Designing a nanobody against a DUF1488 family protein

A lysine on a helix marks this site on a DUF1488 family protein from Noviherbaspirillum, its long, positively charged side chain set among acidic and hydrophobic neighbors. All structures and outcomes here come from a predictive model, and real binding may differ.

Target sequence, possibly one domain of the protein: MDNSTPTRRTPDGVIFSINIDAQERECLISREALNTLSQLKNIDSSDADSLELFKAFETFIRPVAHSLLGGRVLQTPLQLTPQNMNDAYRSR

Starting nanobody: QVQLQESGGGLVQPGGSLRLSCAASGDTSSISYVGWYRQSPGKQRELVATINERGKTLHVYSVKGRFTISRENAKNAWYLQMNSLKPEDTGVYYCHASAETGGESWGQGTQVTVSS

Folding the sequences together gives this model.
């Protein structure tokens, strides 16, 4: 049985997990952060739900989460915000 | 466990069309999302379009109405129909597949060049 926390929609956004140093860490990307990525990437997201957006942007989101957890993170789950997405996008 | 191979790229004049194919092999029953990405010279790889297992699609605005992502009913191939091609569509196009359980694969890419 896979013991990883599954990726899922919540009222606050999308919960997913990443592995860092053999630890599974939970992350939450807000609905607002996903909408910010849609705008930055010029995606027509008018008919997409949060999980669909997460899957479309997953290859960008997961490295950002890894980078943030490499610093000091006091909050559980790790909160990924519109500013986190905007900062990562502009520094790419 | 999933291998992806793109094909269908080439040299085409502006206004022309190409159809890219992504063939999947291995444990393909787990694939739940497929996306096409492109990388232009000197730029980062960027999303172009996605399709989920229910057939719902997303496209970037710059290709909306010109490109269409689709899935073969036999379940091991995906396509990107590219119409009204422009020089700015030039780049290497990659197929990306992911599973609900988190596994993912990339193809090796196929070159599309739009030039007169």

Numbering runs sequentially along each chain, with no antibody scheme. That lysine is target K55, initially met by the nanobody's CDR1 and CDR3, while CDR2 and the nearby framework lie along the target loop from N42 to D49. Residues are the binder's unless marked as the target's. Each variant is built on the working design, the best so far, beginning with the starting nanobody.

1. Problem: In CDR2, T50 rests against target A56, and L58 against target A48. What is the expected effect of T50F with L58M? Solution: Binding likely improves, and this becomes the working design. F50 covers target K55 as well as A56, and M58 reaches target I43, S45, A48 and L53, although S98 loses its hydrogen bond to target K55. A broad ring and a flexible chain probably fill this partly hydrophobic surface better, but their shares cannot be separated.

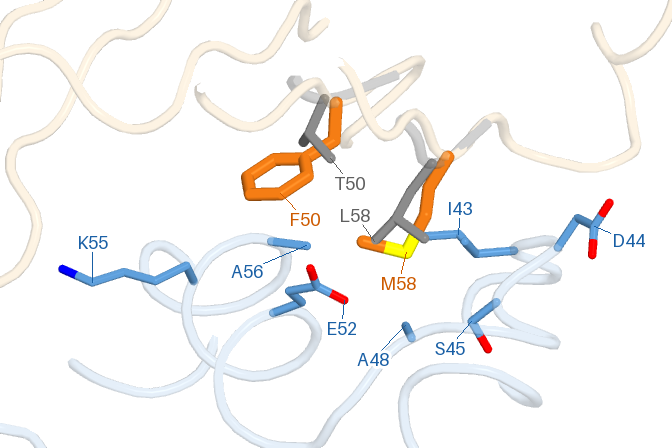
T50F and L58M near target I43, A48, K55 and A56, with old side chains gray, new ones orange and target residues blue. Only one of the repeated predictions is pictured each time, with dashes for its possible hydrogen bonds; the discussion ignores those that don't recur across predictions.

2. Problem: S98 and G102 in CDR3 only graze target K55. What happens to predicted binding with S98H and G102S? Solution: It drops sharply, and the variant is discarded. The model cannot place the nanobody with confidence. Such light original contacts do not explain the loss, though the loop's shape may be disturbed.

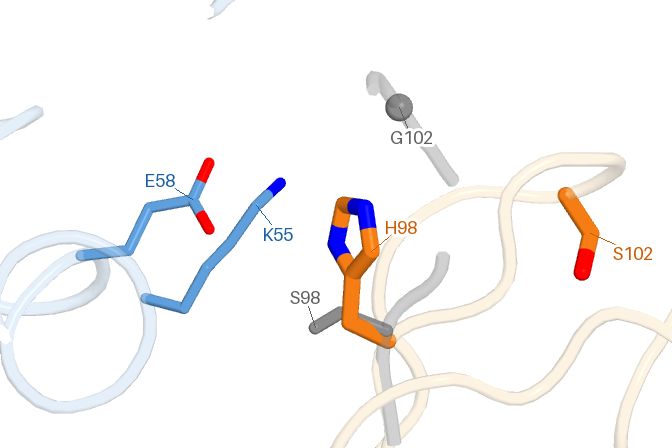
S98H and G102S beside target K55 and E58.

3. Problem: The backbone of E100 in CDR3 hydrogen-bonds to target K55, which G102 brushes. True or false: E100W with G102S is predicted to outperform the working design. Solution: False, it falls far behind and is dropped. No reliable complex emerges. Trading a charged residue for a bulky ring while restricting a glycine could pull the backbone away from the lysine.

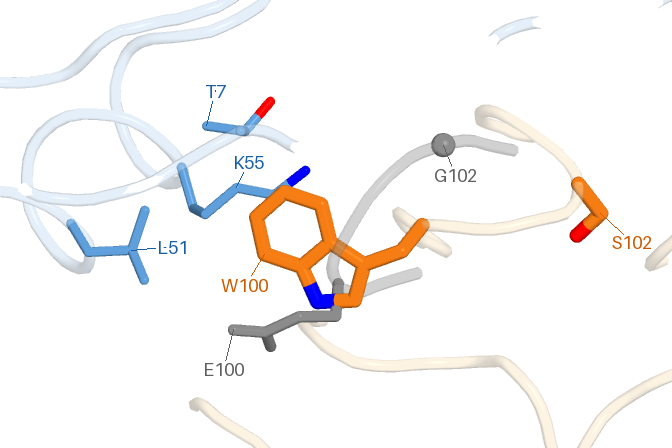
E100W and G102S with target T7, L51 and K55.

4. Problem: Y33 in CDR1 lies against target K55, E100 bonds to that lysine through its backbone, and R54 in CDR2 has no steady partner. Do Y33W, R54S and E100N leave modelled binding better or worse? Solution: Worse, so none is kept. W33 still leans on the lysine and S54 remains unengaged, but N100 lacks the backbone bond. That loss may contribute, as may removing a negative charge near the lysine.

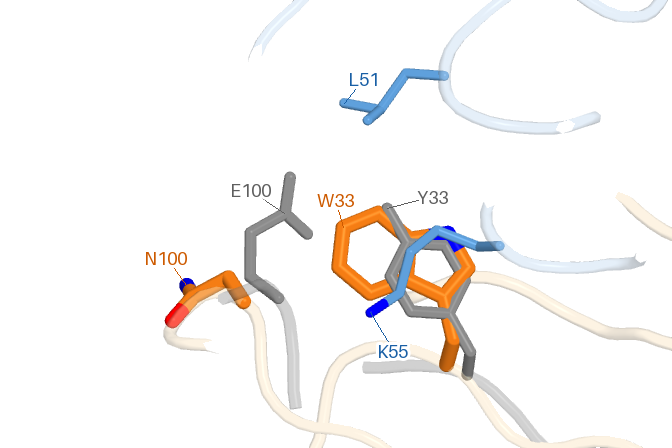
Y33W and E100N near target L51 and K55.

5. Problem: The backbone of A99 in CDR3 hydrogen-bonds to target K55, while G102 skims it. Give the expected outcome of A99L with G102S. Solution: Binding is likely impaired, and the working design stands. L99 hardly meets the lysine, S102 brushes target T7, E58 and R62, and S98 gains a hydrogen bond to target E58. The loop appears to shift, giving up one bond for a poorer arrangement.

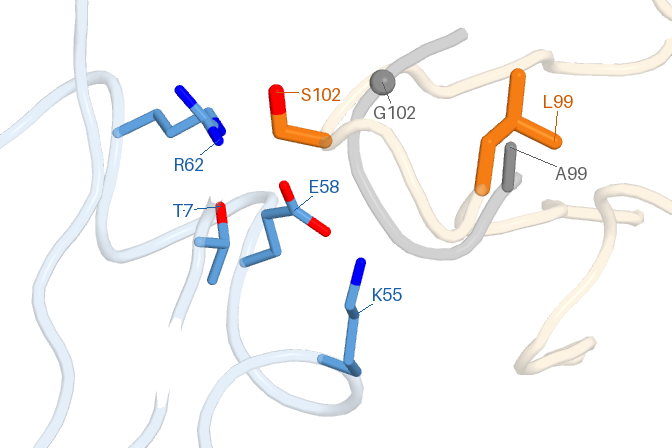
A99L and G102S among target T7, K55, E58 and R62.

6. Problem: Y33 presses on target K55, and G102 touches it lightly. How does predicted binding respond to Y33I with G102S? Solution: It falls steeply, so both are left behind. The model finds no convincing placement. Isoleucine lacks the flat face that tyrosine offers a lysine's hydrocarbon stem, a possible cause that cannot be separated from G102S here.

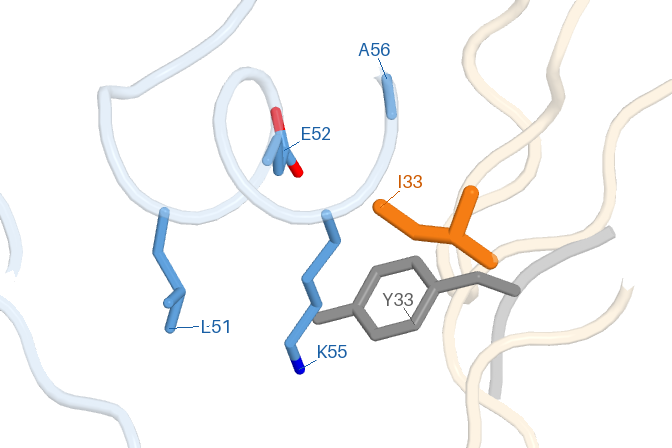
Y33I facing target L51, E52, K55 and A56.

7. Problem: Y33 contacts target K55. In CDR2, K56 lies against target D47 and E52, hydrogen-bonding to the former's backbone and forming a salt bridge with the latter, while H59 pairs backbone to backbone with target D44. True or false: Y33E, K56R and H59N should together improve modelled binding. Solution: False, the variant does far worse and is rejected. Its docking is too uncertain to read. Glutamate might seem a natural partner for the lysine, but it removes the ring and adds negative charge near target E52.

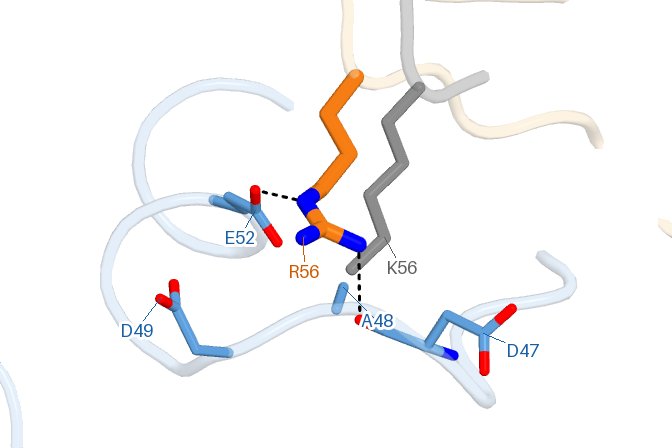
K56R beside target D47, A48, D49 and E52.

8. Problem: K56 engages target D47 and E52, M58 covers target I43, S45, A48 and L53, and H59 bonds to the backbone of target D44. Is binding predicted to be better or worse with K56R, M58Q and H59I? Solution: Worse, and nothing carries forward. R56 and I59 preserve their predecessors' contacts, but Q58 keeps only target S45 and A48. The likeliest cost is that a polar amide no longer covers the hydrophobic target I43 and L53.

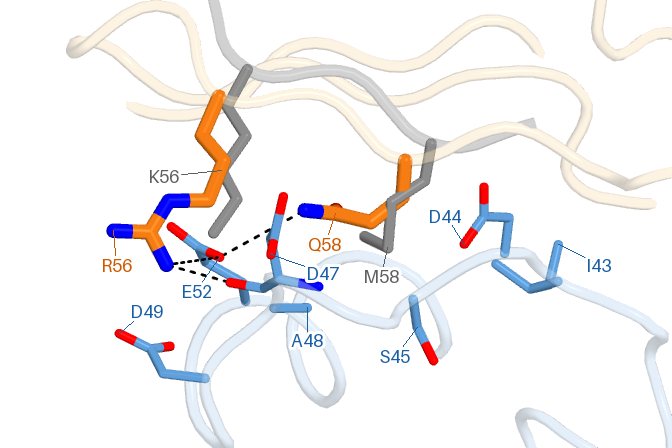
K56R and M58Q along target I43, S45, D47, A48 and E52.

9. Problem: Y33 and F50 both rest on target K55, F50 also covers target A56, and the E100 backbone bonds to the lysine. What outcome is expected from Y33F, F50Y and E100L? Solution: Binding is likely much impaired, so the variant is set aside. No dependable structure is obtained. A hydroxyl at position 50 may be awkward to bury, though the lost Y33 hydroxyl or E100 charge could matter as much.

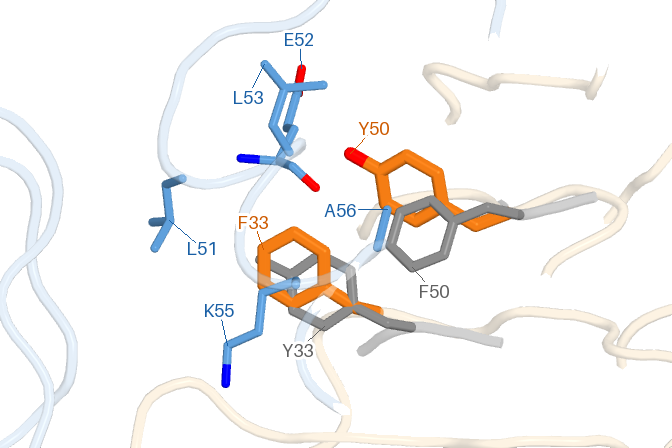
Y33F and F50Y around target E52, L53, K55 and A56.

10. Problem: Y33 meets target K55, F50 spans target K55 and A56, and E104 in CDR3 just reaches target T59. Where does predicted binding go with Y33I, F50L and E104D? Solution: Far down, leaving the working design unchanged. The complex cannot be modelled confidently. Replacing both rings with smaller, branched side chains plausibly leaves the target helix poorly covered.

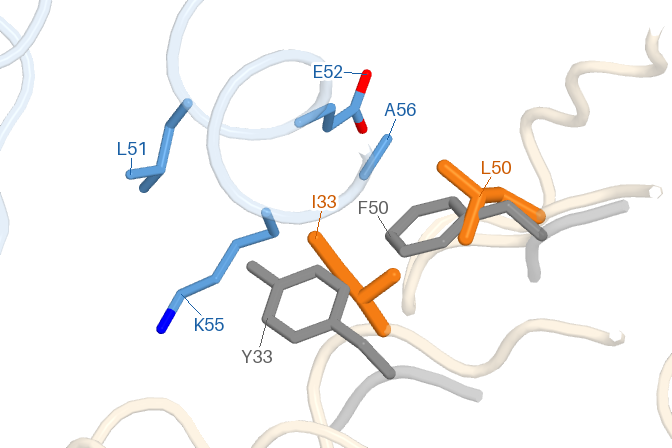
Y33I and F50L opposite target L51, E52, K55 and A56.

11. Problem: Y33, F50 and the A99 backbone all meet target K55, with F50 also on target A56. True or false: Y33F, F50M and A99V are expected to beat the working design. Solution: False, the variant underperforms and is not kept. F33 spreads over target E52, K55 and A56, and V60 gains target N42, but M50 keeps only target A56 and V99 disengages. Hydrogen bonds from Y37 to the target A56 backbone and from N52 to target E52 disappear, and M58 leaves target A48. The added packing apparently cannot repay these losses.

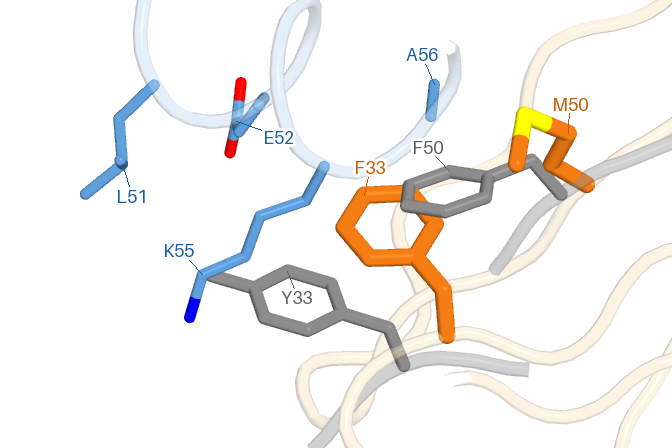
Y33F and F50M near target E52, K55 and A56.

12. Problem: In CDR2, N52 hydrogen-bonds to target E52, E53 has no steady contact, and K56 holds target D47 and E52. Do N52S, E53S and K56R make modelled binding better or worse? Solution: Better, and this is the new working design. S52 keeps the hydrogen bond and also nestles against target E52. R56 loses the salt bridge but retains the other contacts and adds target A48, while V60 gains target N42. A closer fit and less negative charge beside an acidic patch may both help, though no substitution is tested alone.

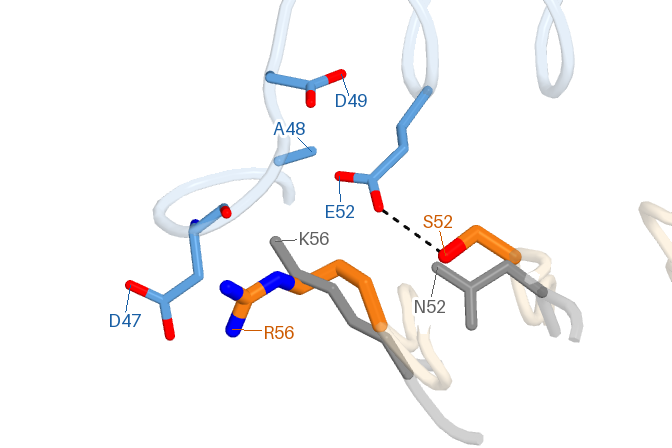
N52S and K56R with target D47, A48, D49 and E52.

13. Problem: Y33 rests on target K55, E100 now only grazes target L51 and K55, and G102 has no lasting contact. Give the expected result of Y33I, E100W and G102S. Solution: Binding is likely far weaker, so the variant is dropped. I33 touches target E52 and K55, W100 lies on target L51, and S102 stays free. However, F50 loses target K55 and M58 loses target L53, suggesting that the new contacts come with a poorer central fit.

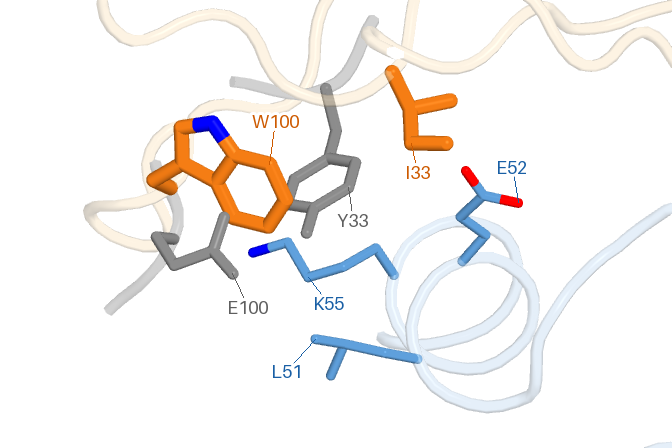
Y33I and E100W beside target L51, E52 and K55.

14. Problem: H59 pairs with the backbone of target D44, S98 brushes target K55 and E58, and the A99 backbone bonds to target K55. What happens to predicted binding with H59F, S98Y and A99Q? Solution: It declines greatly, and none is adopted. F59 retains the backbone pairing and Y98 leans on target E58, but Q99 makes no steady contact. Larger side chains probably move CDR3 off the lysine.

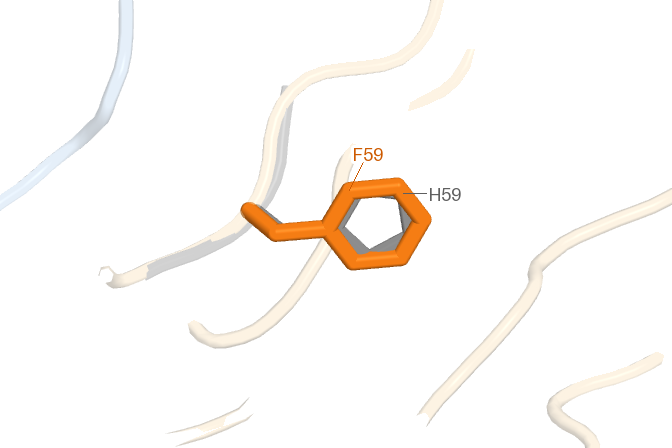
H59F, with no target residue close enough to be drawn.

15. Problem: S98 lightly touches target K55 and E58, as E100 does target L51 and K55. True or false: S98H with E100W is predicted to surpass the working design. Solution: False, it trails by a wide margin and is discarded. H98 hydrogen-bonds to target K55 and E58 and presses on the lysine, while Y61 gains a bond to target D44. Yet W100 finds no steady partner, V60 leaves target N42, and A99 loses its backbone bond to the lysine. That bond may matter more than those gained, though the contacts do not fully explain so large a drop.

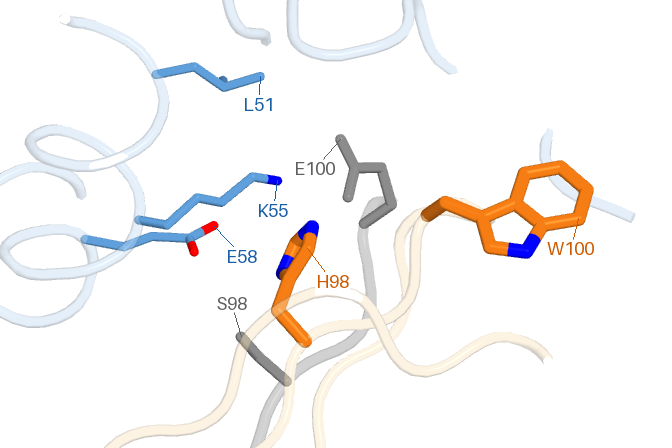
S98H and E100W near target L51, K55 and E58.

16. Problem: F50 covers target K55 and A56, R54 now forms salt bridges with target D49 and E52, and the A99 backbone holds target K55. Do F50M, R54E and A99M leave expected binding better or worse? Solution: Worse, so the working design stays. M50 contacts target I43, A56 and F57 but leaves the lysine, and E54 and M99 make no steady contacts. L47 loses target A56 and F57, and S52 its bond to target E52, despite gains by Y33, Q44 and E104. Reversing a charge beside two acidic residues is a plausible contributor.

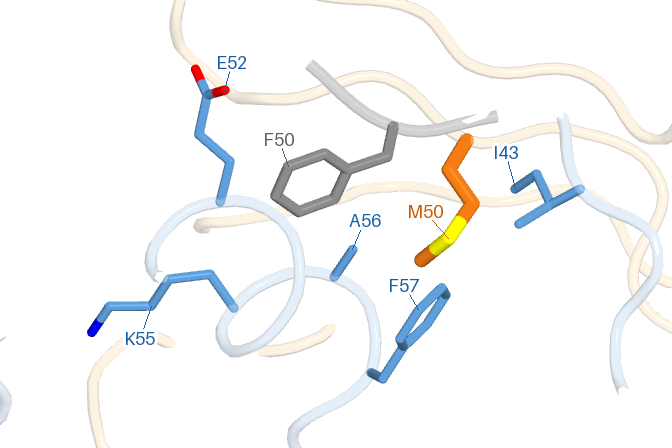
F50M among target I43, E52, K55, A56 and F57.

17. Problem: F50 sits on target K55 and A56, and M58 lies against target I43, S45, A48 and L53. What is the expected effect of F50L with M58W? Solution: Binding likely suffers badly, and the pair is rejected. The model settles on no trustworthy arrangement. Leucine may underfill the ring's place, while rigid tryptophan may crowd the space that methionine bends into.

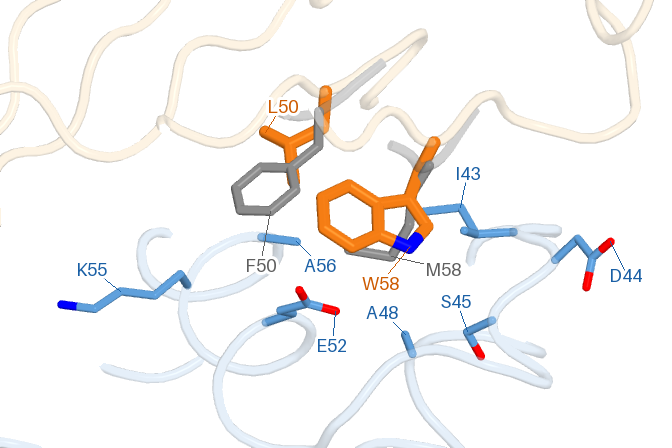
F50L and M58W with target I43, S45, A48, K55 and A56.

18. Problem: Y33 leans on target K55, and E100 skims target L51 and K55. How does predicted binding change with Y33I and E100W? Solution: It falls a long way, and the variant is not kept. No confident placement results. Comparison with variant 13 shows that this pair does badly with or without G102S, perhaps because it strips both a ring and a negative charge from around the lysine.

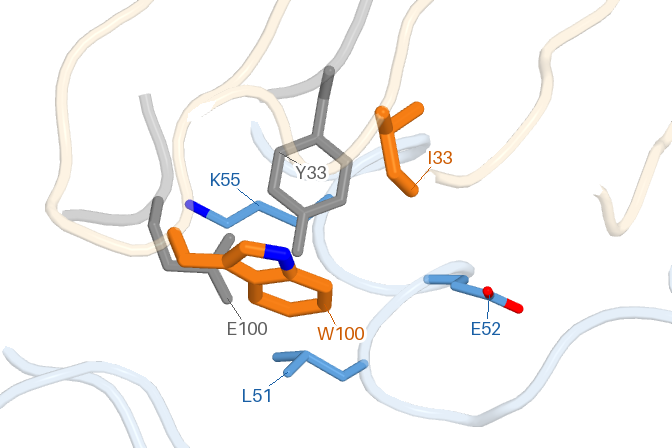
Y33I and E100W opposite target L51, E52 and K55.

The best design overall is variant 12, carrying T50F, N52S, E53S, K56R and L58M. It is predicted to bind far better than the starting nanobody, with moderate confidence in the modelled interface.

Final sequence: QVQLQESGGGLVQPGGSLRLSCAASGDTSSISYVGWYRQSPGKQRELVAFISSRGRTMHVYSVKGRFTISRENAKNAWYLQMNSLKPEDTGVYYCHASAETGGESWGQGTQVTVSS

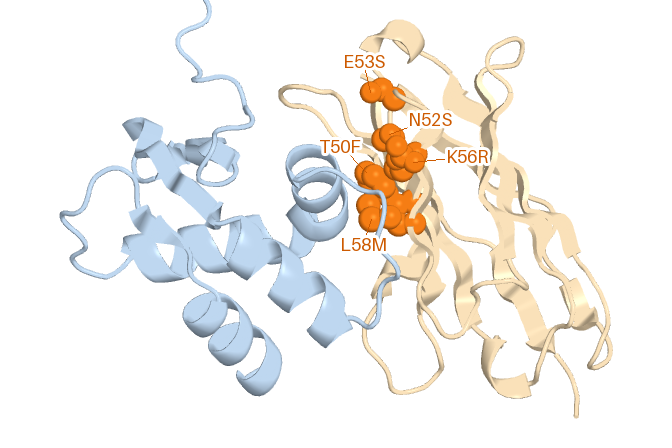
The whole final complex, with the target pale blue, the binder pale orange and side chains that differ from the start as orange spheres.

The predictions favor surrounding target K55 with tyrosine at 33, phenylalanine at 50 and a small alanine at 99 whose backbone can bond to it. They favor flexible, hydrophobic methionine at 58 against target I43, A48 and L53. Near the acidic target D47, D49 and E52, they favor serines at 52 and 53 and arginines at 54 and 56, although K56R also appears in losing variants.

Support comes from the backbone bonds of H59 and Y61 to target D44 and N42, and from L47 on target I43, A56 and F57. K64 pairs with target D44, Q44 and E46 meet target R92, and H96 and W106 rest on target T59.

Because substitutions come in groups, individual preferences remain inferences. With that caution, the predictions argue against replacing Y33 or F50, putting glutamine or tryptophan at 58, placing negative charge at 54, or adding bulk at CDR3 positions 98 to 100.